The target is a RICIN domain-containing protein from Streptomyces, and the site poses a mixed chemical problem. Its center is a small greasy patch with tyrosines nearby, which asks for snug, oily side chains. Around that patch stand several arginines, which ask for acids and punish careless positive charge, along with a few acidic and polar loop residues that want partners of their own. A binder has to satisfy the oily middle and the charged rim with one rigid surface. Ricin-type domains are best known as carbohydrate-binding folds.

Every pose and every verdict below is inferred from predicted structures; nothing here has been measured at the bench.

Target sequence: MKKRQASLTVRTRIAALALGLGTLVTGLFPGSASASGASASQAGVAAAGTEFVSLGTLRCLDSNGRGDVYTLRCNYGDYQRWEGTASFNSPGLIRNVATGLCLQRPTTDRGPIIADRCRPNYGPQMWKLRTTGSPEAEIYSGSACLDSNAAGSVYALGCNGGNYQKWYRVYRPA

The starting binder is a 64-residue minibinder of three helices: MKGLTPLQQAIVALLEYMDNTDEGSEEHKRQRKEYERAMGKLTLKQMVEVVATVYNYFKARDGQ

In silico complex, binder last:
Amino acid sequence: MKKRQASLTVRTRIAALALGLGTLVTGLFPGSASASGASASQAGVAAAGTEFVSLGTLRCLDSNGRGDVYTLRCNYGDYQRWEGTASFNSPGLIRNVATGLCLQRPTTDRGPIIADRCRPNYGPQMWKLRTTGSPEAEIYSGSACLDSNAAGSVYALGCNGGNYQKWYRVYRPA
Amino acid sequence: MKGLTPLQQAIVALLEYMDNTDEGSEEHKRQRKEYERAMGKLTLKQMVEVVATVYNYFKARDGQ
Repeated sequence: MKKRQASLTVRTRIAALALGLGTLVTGLFPGSASASGASASQAGVAAAGTEFVSLGTLRCLDSNGRGDVYTLRCNYGDYQRWEGTASFNSPGLIRNVATGLCLQRPTTDRGPIIADRCRPNYGPQMWKLRTTGSPEAEIYSGSACLDSNAAGSVYALGCNGGNYQKWYRVYRPA
Repeated sequence: MKGLTPLQQAIVALLEYMDNTDEGSEEHKRQRKEYERAMGKLTLKQMVEVVATVYNYFKARDGQ
């Protein structure tokens, strides 16, 4: 019984969800009347911490003390909060709140996205935001857009307008 | 989920279902493909509404 028959339950719920959509609406969000997508429409990464949620995967941009960059399930912690000077109007840094390291596009062909010691005005660490409809944004440096996949990998690709290159921004002050 | 279309509501429910499925399982992979297919039918505005709804739901559920 440890598995809880999650597979069977999950398949059964899927079938029920497809058929009974109108009747389960209130059951999905008991007591969650408070949420508006909140302050996600603020300009850029400014100030006390922004979370970036992939529209493609619903995972949050995350990093660690080694400077690896990836996405994980949103956990609302400082490793998933970013700050800095990047904006819709000008290029700037995107700095991890927990580590102090700055997002950096690859400097070699097919190299990784990393976080490294912040270097203001260093091109590979200069990111700009571009909205395709508020409150989400594309995040780009040079000609490359921040991209991700369902496995949690984060990388830079030519901007393609796809959902894996779109980030819903949530402002979460300290 | 007031204000969401039936398709958006189905996607939100699918995401909750996927959250209860082992991420490495074949069932989870199948559900992710279904999710991607269904999201592809939404406008960008509708996708953002789903993402915001689910983010806030899990945040509240997790006591954040």

In the starting model, helix 3 of the binder does most of the work. Its V51 and V54 sit against the target's L58, with V51 also reaching V53, L55 and Y168. Binder Y55 hydrogen-bonds to target E51 and lies against V53, C74, Y76 and V170. On the rim, binder D19 and D62 form salt bridges with target R73, and binder E23 pairs with target R59. Helix 2 adds Y35 and E36, which hydrogen-bond to the backbone of target L55 and to target Y164.

Each step makes one mutation in the parent, meaning the best design so far, and is judged against that parent.

The first step is G63A, in the tail just after helix 3. The G63A change is predicted to be neutral for binding. G63 has no lasting contact with the target, and neither does A63. The pose moves a little and neighboring Q64 loses its contact with target Y76, yet the prediction hardly changes. One methyl group facing no partner probably has little to offer. The parent stays as it is.

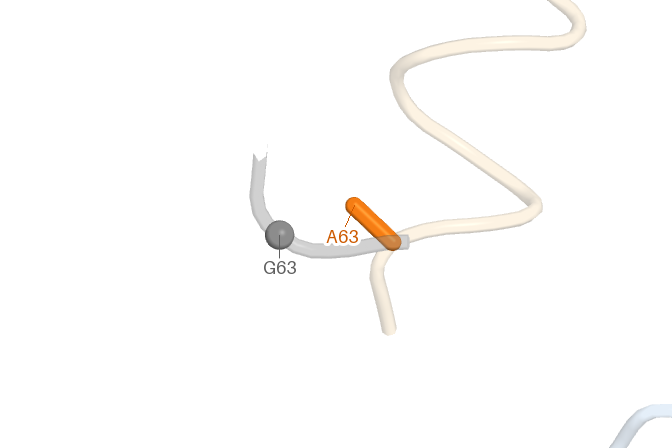
Close-up of G63A, with the old side chain in gray and the new one in orange; no target residue (blue) is close enough to be drawn. Each close-up shows one of several predicted models, with close polar atoms joined by dashes; a bond that most other predictions lack is treated as absent in the text.

Next comes R61D, near the end of helix 3. Engagement of the target by the R61D variant is predicted to wane severely. In the parent, R61 sits near target R73, two positive charges side by side, so an acid looks like an improvement on paper. Instead the model no longer settles on a reliable pose, and the contacts do not say why. The parent keeps its arginine.

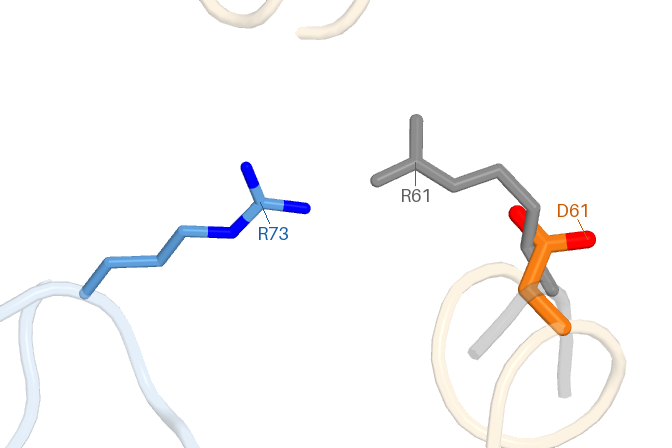
Close-up of R61D, the variant laid onto the earlier design's pose, with target R73 drawn.

The same position is tried again with R61L. Here the affinity call is sharply down, again as a prediction. L61 finds no lasting target contact. The pose shifts, and binder Y55 gains a hydrogen bond to target R172 while D62 moves against Y76, but Q64 lets go of Y76. Those gains do not rescue the design, and the contacts leave the size of the loss unexplained. The mutation is dropped.

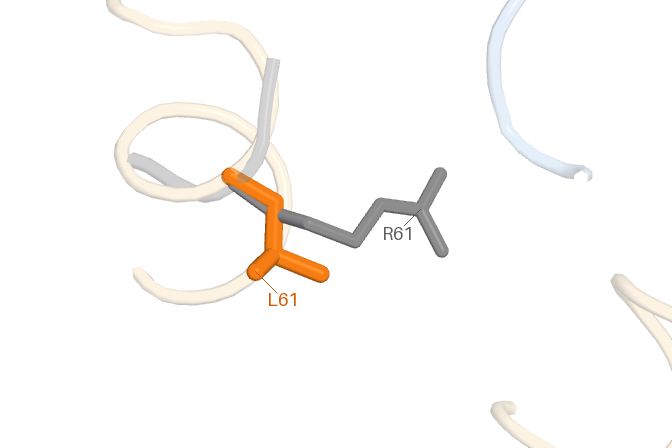
Close-up of R61L, the old binder laid onto the new pose; no target residue is close enough to be drawn.

The step after that is P6Q, near the start of helix 1. Binding affinity following P6Q is predicted to turn out essentially unchanged. Neither the proline nor the glutamine has a lasting contact with the target, though the pose shifts slightly. A polar side chain away from the interface would be expected to matter little, and that fits. The parent carries on unaltered.

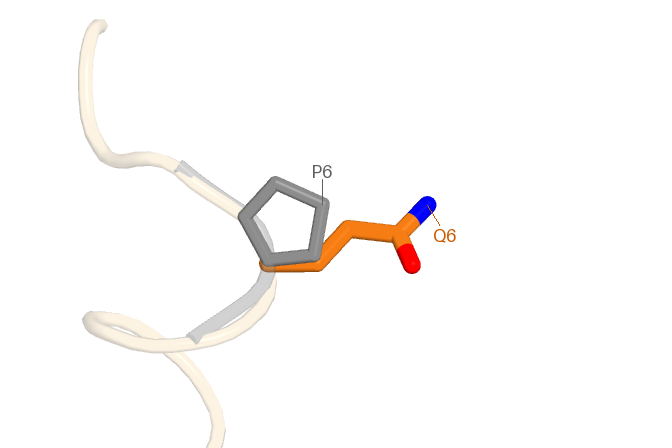
Close-up of P6Q, the old binder laid onto the new pose; no target residue is close enough to be drawn.

D19K follows, in helix 1. The D19K change is predicted to hurt binding badly. D19 forms a salt bridge with target R73, and the lysine reverses its charge. The model then offers no pose worth trusting. The likely reason is simple electrostatics: an attraction to R73 becomes a repulsion, in a neighborhood that also holds target R59. The aspartate stays.

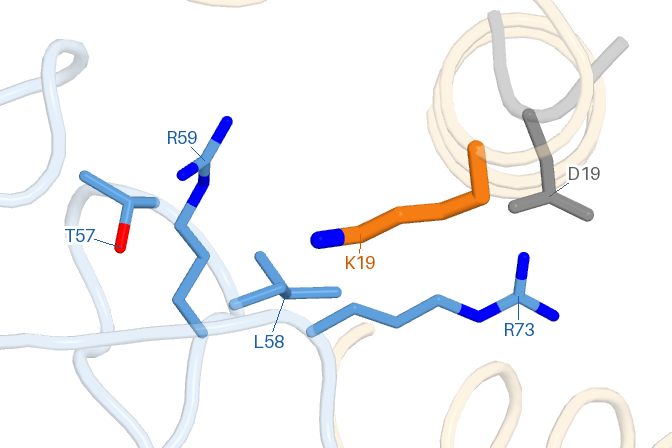
Close-up of D19K, the variant laid onto the earlier design's pose, with target T57, L58, R59 and R73 drawn.

R61A returns to the end of helix 3. Engagement of the target by the R61A variant is predicted to fall away steeply, and no dependable pose emerges. Alanine removes the positive charge near target R73 without adding a new one, so relieving that crowding evidently does not help. Acidic, oily and small replacements have now all failed here in the predictions. The arginine seems to matter in some way that its target contacts do not reveal, and it remains in the parent.

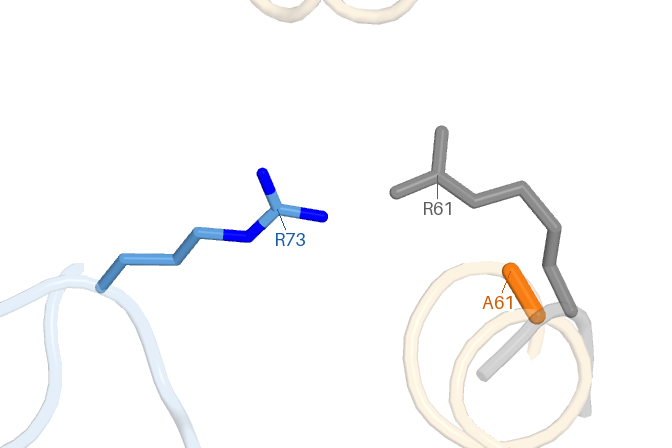
Close-up of R61A, the variant laid onto the earlier design's pose, with target R73 drawn.

N56F comes next, on helix 3 beside Y55. The predicted affinity call is flat. N56 has no lasting target contact, whereas F56 settles against target V170 as the pose shifts. An aromatic ring on a valine is reasonable chemistry, but any benefit is probably offset elsewhere, since the prediction ends up level with the parent. N56 is retained.

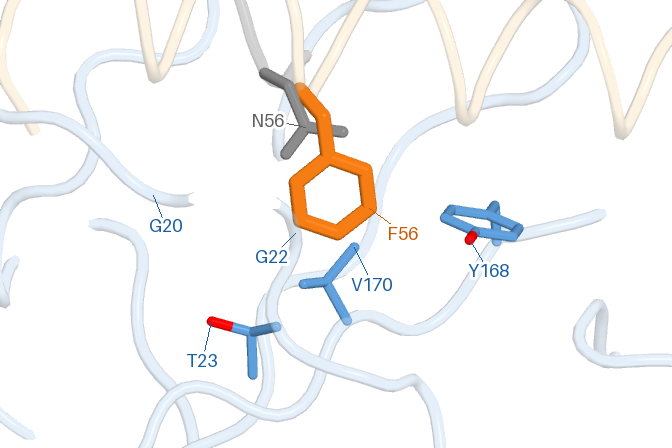
Close-up of N56F, the old binder laid onto the new pose, with target G20, G22, T23, Y168 and V170 drawn.

The following step is Q64W, at the binder's last residue. Binding affinity following Q64W is predicted to turn out far lower. Q64 rests against target Y76, and a tryptophan might be expected to stack there. Instead the pose becomes unreliable. One plausible reading is that the much larger side chain does not fit where glutamine does. The parent keeps Q64.

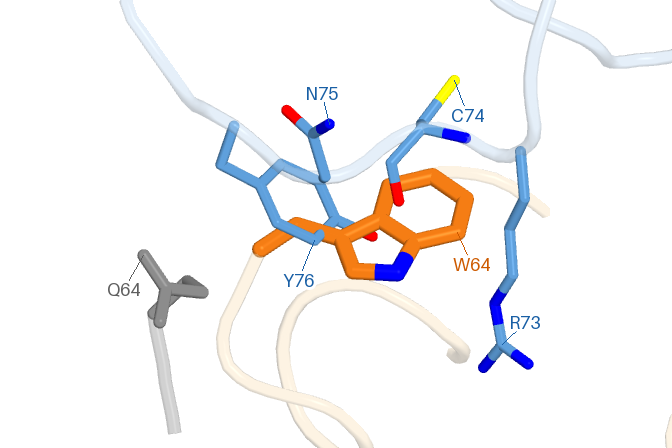
Close-up of Q64W, the variant laid onto the earlier design's pose, with target R73, C74, N75 and Y76 drawn.

N56E revisits the position beside Y55. The N56E change is predicted to help binding. Neither the asparagine nor the glutamate holds a lasting target contact, and the pose shifts, so the contacts alone do not account for the gain. A tentative explanation is charge: an added negative on a face opposite several target arginines could help at a distance. N56E is carried forward and becomes part of the parent.

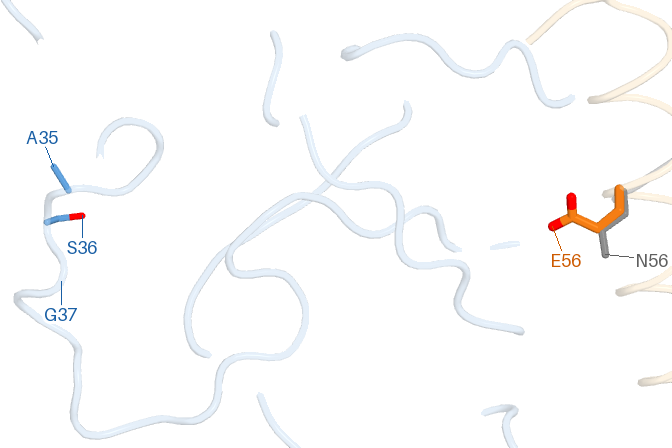
Close-up of N56E, with target A35, S36 and G37 drawn.

On this new parent, V54W is tried in the middle of helix 3. Engagement of the target by the V54W variant is predicted to weaken drastically. Both V54 and W54 touch target L58, so the contact survives by name while the pose shifts. The probable trouble is size: a tryptophan is far bulkier than the valine it replaces, in a tightly shared oily patch. The valine stays.

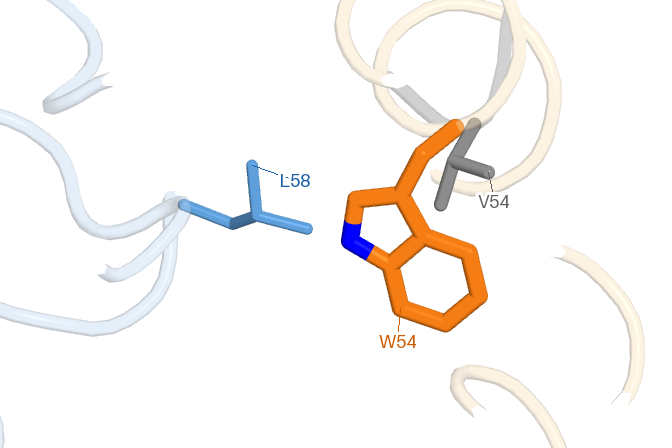
Close-up of V54W, with target L58 drawn.

K59R is next, one turn further along helix 3. The predicted affinity call is up. K59 hydrogen-bonds through its backbone to target Y76, lies against that tyrosine, and sits near R172 with like charge. R59 keeps all of this and also lies against R172. Since the like charges remain, the gain does not come from relieving them; arginine's broader, flatter end group may simply make better contact. K59R joins N56E in the parent.

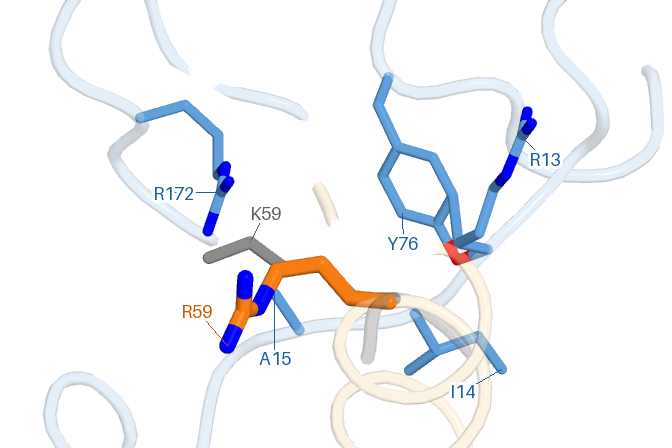
Close-up of K59R, the old binder laid onto the new pose, with target R13, I14, A15, Y76 and R172 drawn.

A52V is tested against that updated parent, in helix 3. Binding affinity following A52V is predicted to turn out lower. Both A52 and V52 touch target Y168, but the pose shifts, and around it L44 and V48 lose their contacts with target E136, while V48 also leaves Y168. Valine branches right beside the backbone, and that bulk may push the helix off its seat. The alanine is kept.

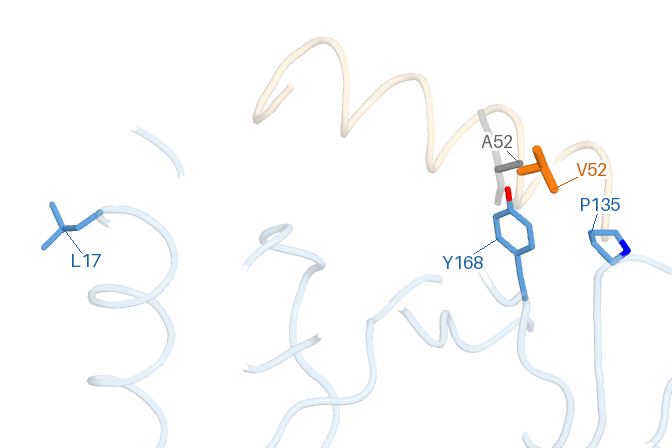
Close-up of A52V, with target L17, P135 and Y168 drawn.

A52K places a long, charged side chain at the same spot. The A52K change is predicted to be neutral for binding. K52 still touches target Y168, and the rest of the interface holds. Lysine is larger than valine, so size alone cannot explain the previous result; lysine is slim near the backbone and flexible beyond it, which may let it avoid a clash. With no gain, A52 remains.

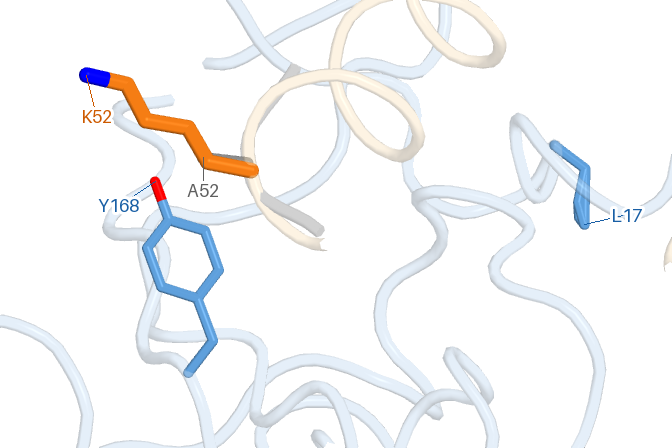
Close-up of A52K, with target L17 and Y168 drawn.

Y55H alters the most connected residue on helix 3. Engagement of the target by the Y55H variant is predicted to persist at about the same level. H55 keeps the hydrogen bond to target E51 and the contacts with V53, C74 and Y76, but gives up V170. As the pose shifts, binder E56 gains a salt bridge with target R172, while V51 loses V53 and Q64 loses Y76. Gains and losses may roughly cancel. The parent keeps its tyrosine.

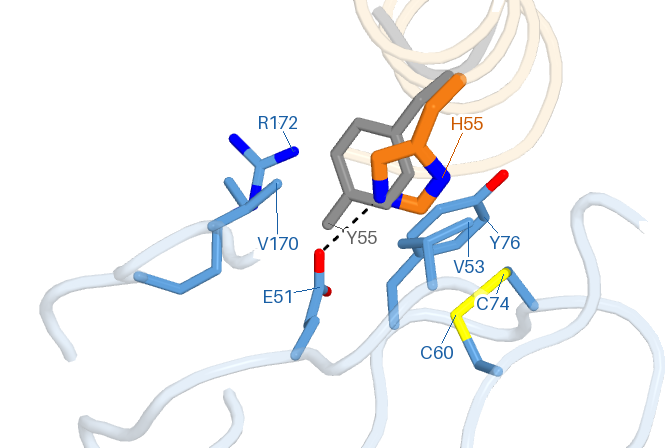
Close-up of Y55H, with target E51, V53, C60, C74, Y76, V170 and R172 drawn.

A52R brings arginine to the alanine position. The predicted affinity call is flat once more. R52 touches target Y168 just as A52 does. Like lysine, arginine is unbranched near the backbone, and its positive charge is compatible with an aromatic ring, but the extra length brings no predicted advantage. The parent is unchanged.

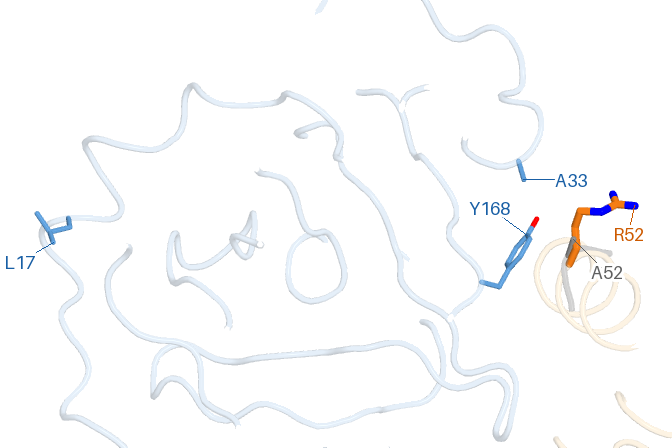
Close-up of A52R, with target L17, A33 and Y168 drawn.

M47E acts near the start of helix 3. Binding affinity following M47E is predicted to turn out lower. M47 lies against target L55 and N163. E47 hydrogen-bonds to N163 but loses L55, and nearby V51 loses V53. A charged side chain is a poor substitute for an oily one beside a leucine, and one polar bond probably does not repay that. The methionine stays.

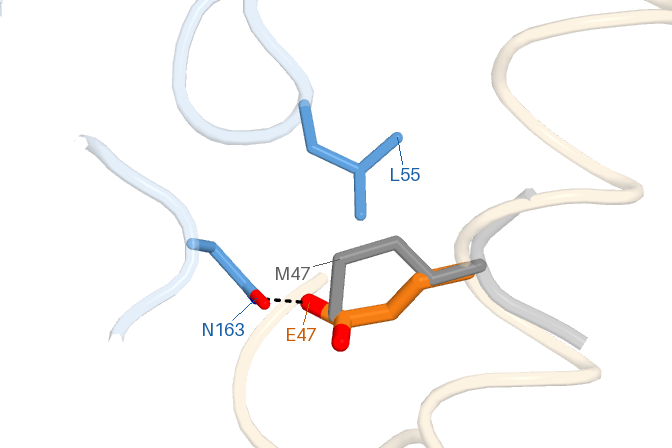
Close-up of M47E, with target L55 and N163 drawn.

The best design overall is therefore the starting binder with two mutations, N56E and K59R, and it is predicted to bind better than the start: MKGLTPLQQAIVALLEYMDNTDEGSEEHKRQRKEYERAMGKLTLKQMVEVVATVYEYFRARDGQ

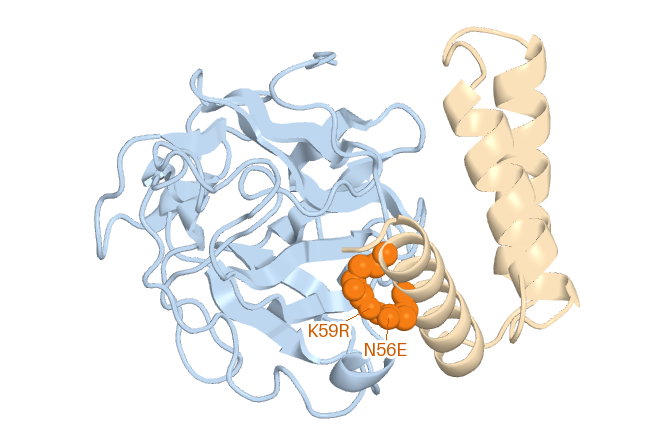
The whole final complex, target in pale blue and binder in pale orange, with the side chains that differ from the start as orange spheres.

What, then, does this target want from a binder? The predictions favor an oily ridge along helix 3 that fits closely over target L55, L58 and Y168. V54 should stay modest in size, since tryptophan fails there, and M47 should stay oily, since glutamate costs contact with L55. Position 52 accepts alanine, lysine or arginine, but not valine, so the shape near the backbone seems to matter more than length or charge. At position 55, a ring that can hydrogen-bond to target E51 serves, whether tyrosine or histidine.

On the rim, the predictions favor an acid at position 19 facing target R73, and advise against positive charge there. Position 59 does better with arginine than lysine, beside Y76 and R172. Position 56 prefers glutamate; phenylalanine finds a contact but no advantage. Yet matching charges by eye is not enough: R61 sits near a target arginine, and replacing it with aspartate, leucine or alanine is predicted to be ruinous, for reasons the contacts leave open. A large ring at position 64 is also best avoided, while positions 6 and 63 tolerated the single change tried at each.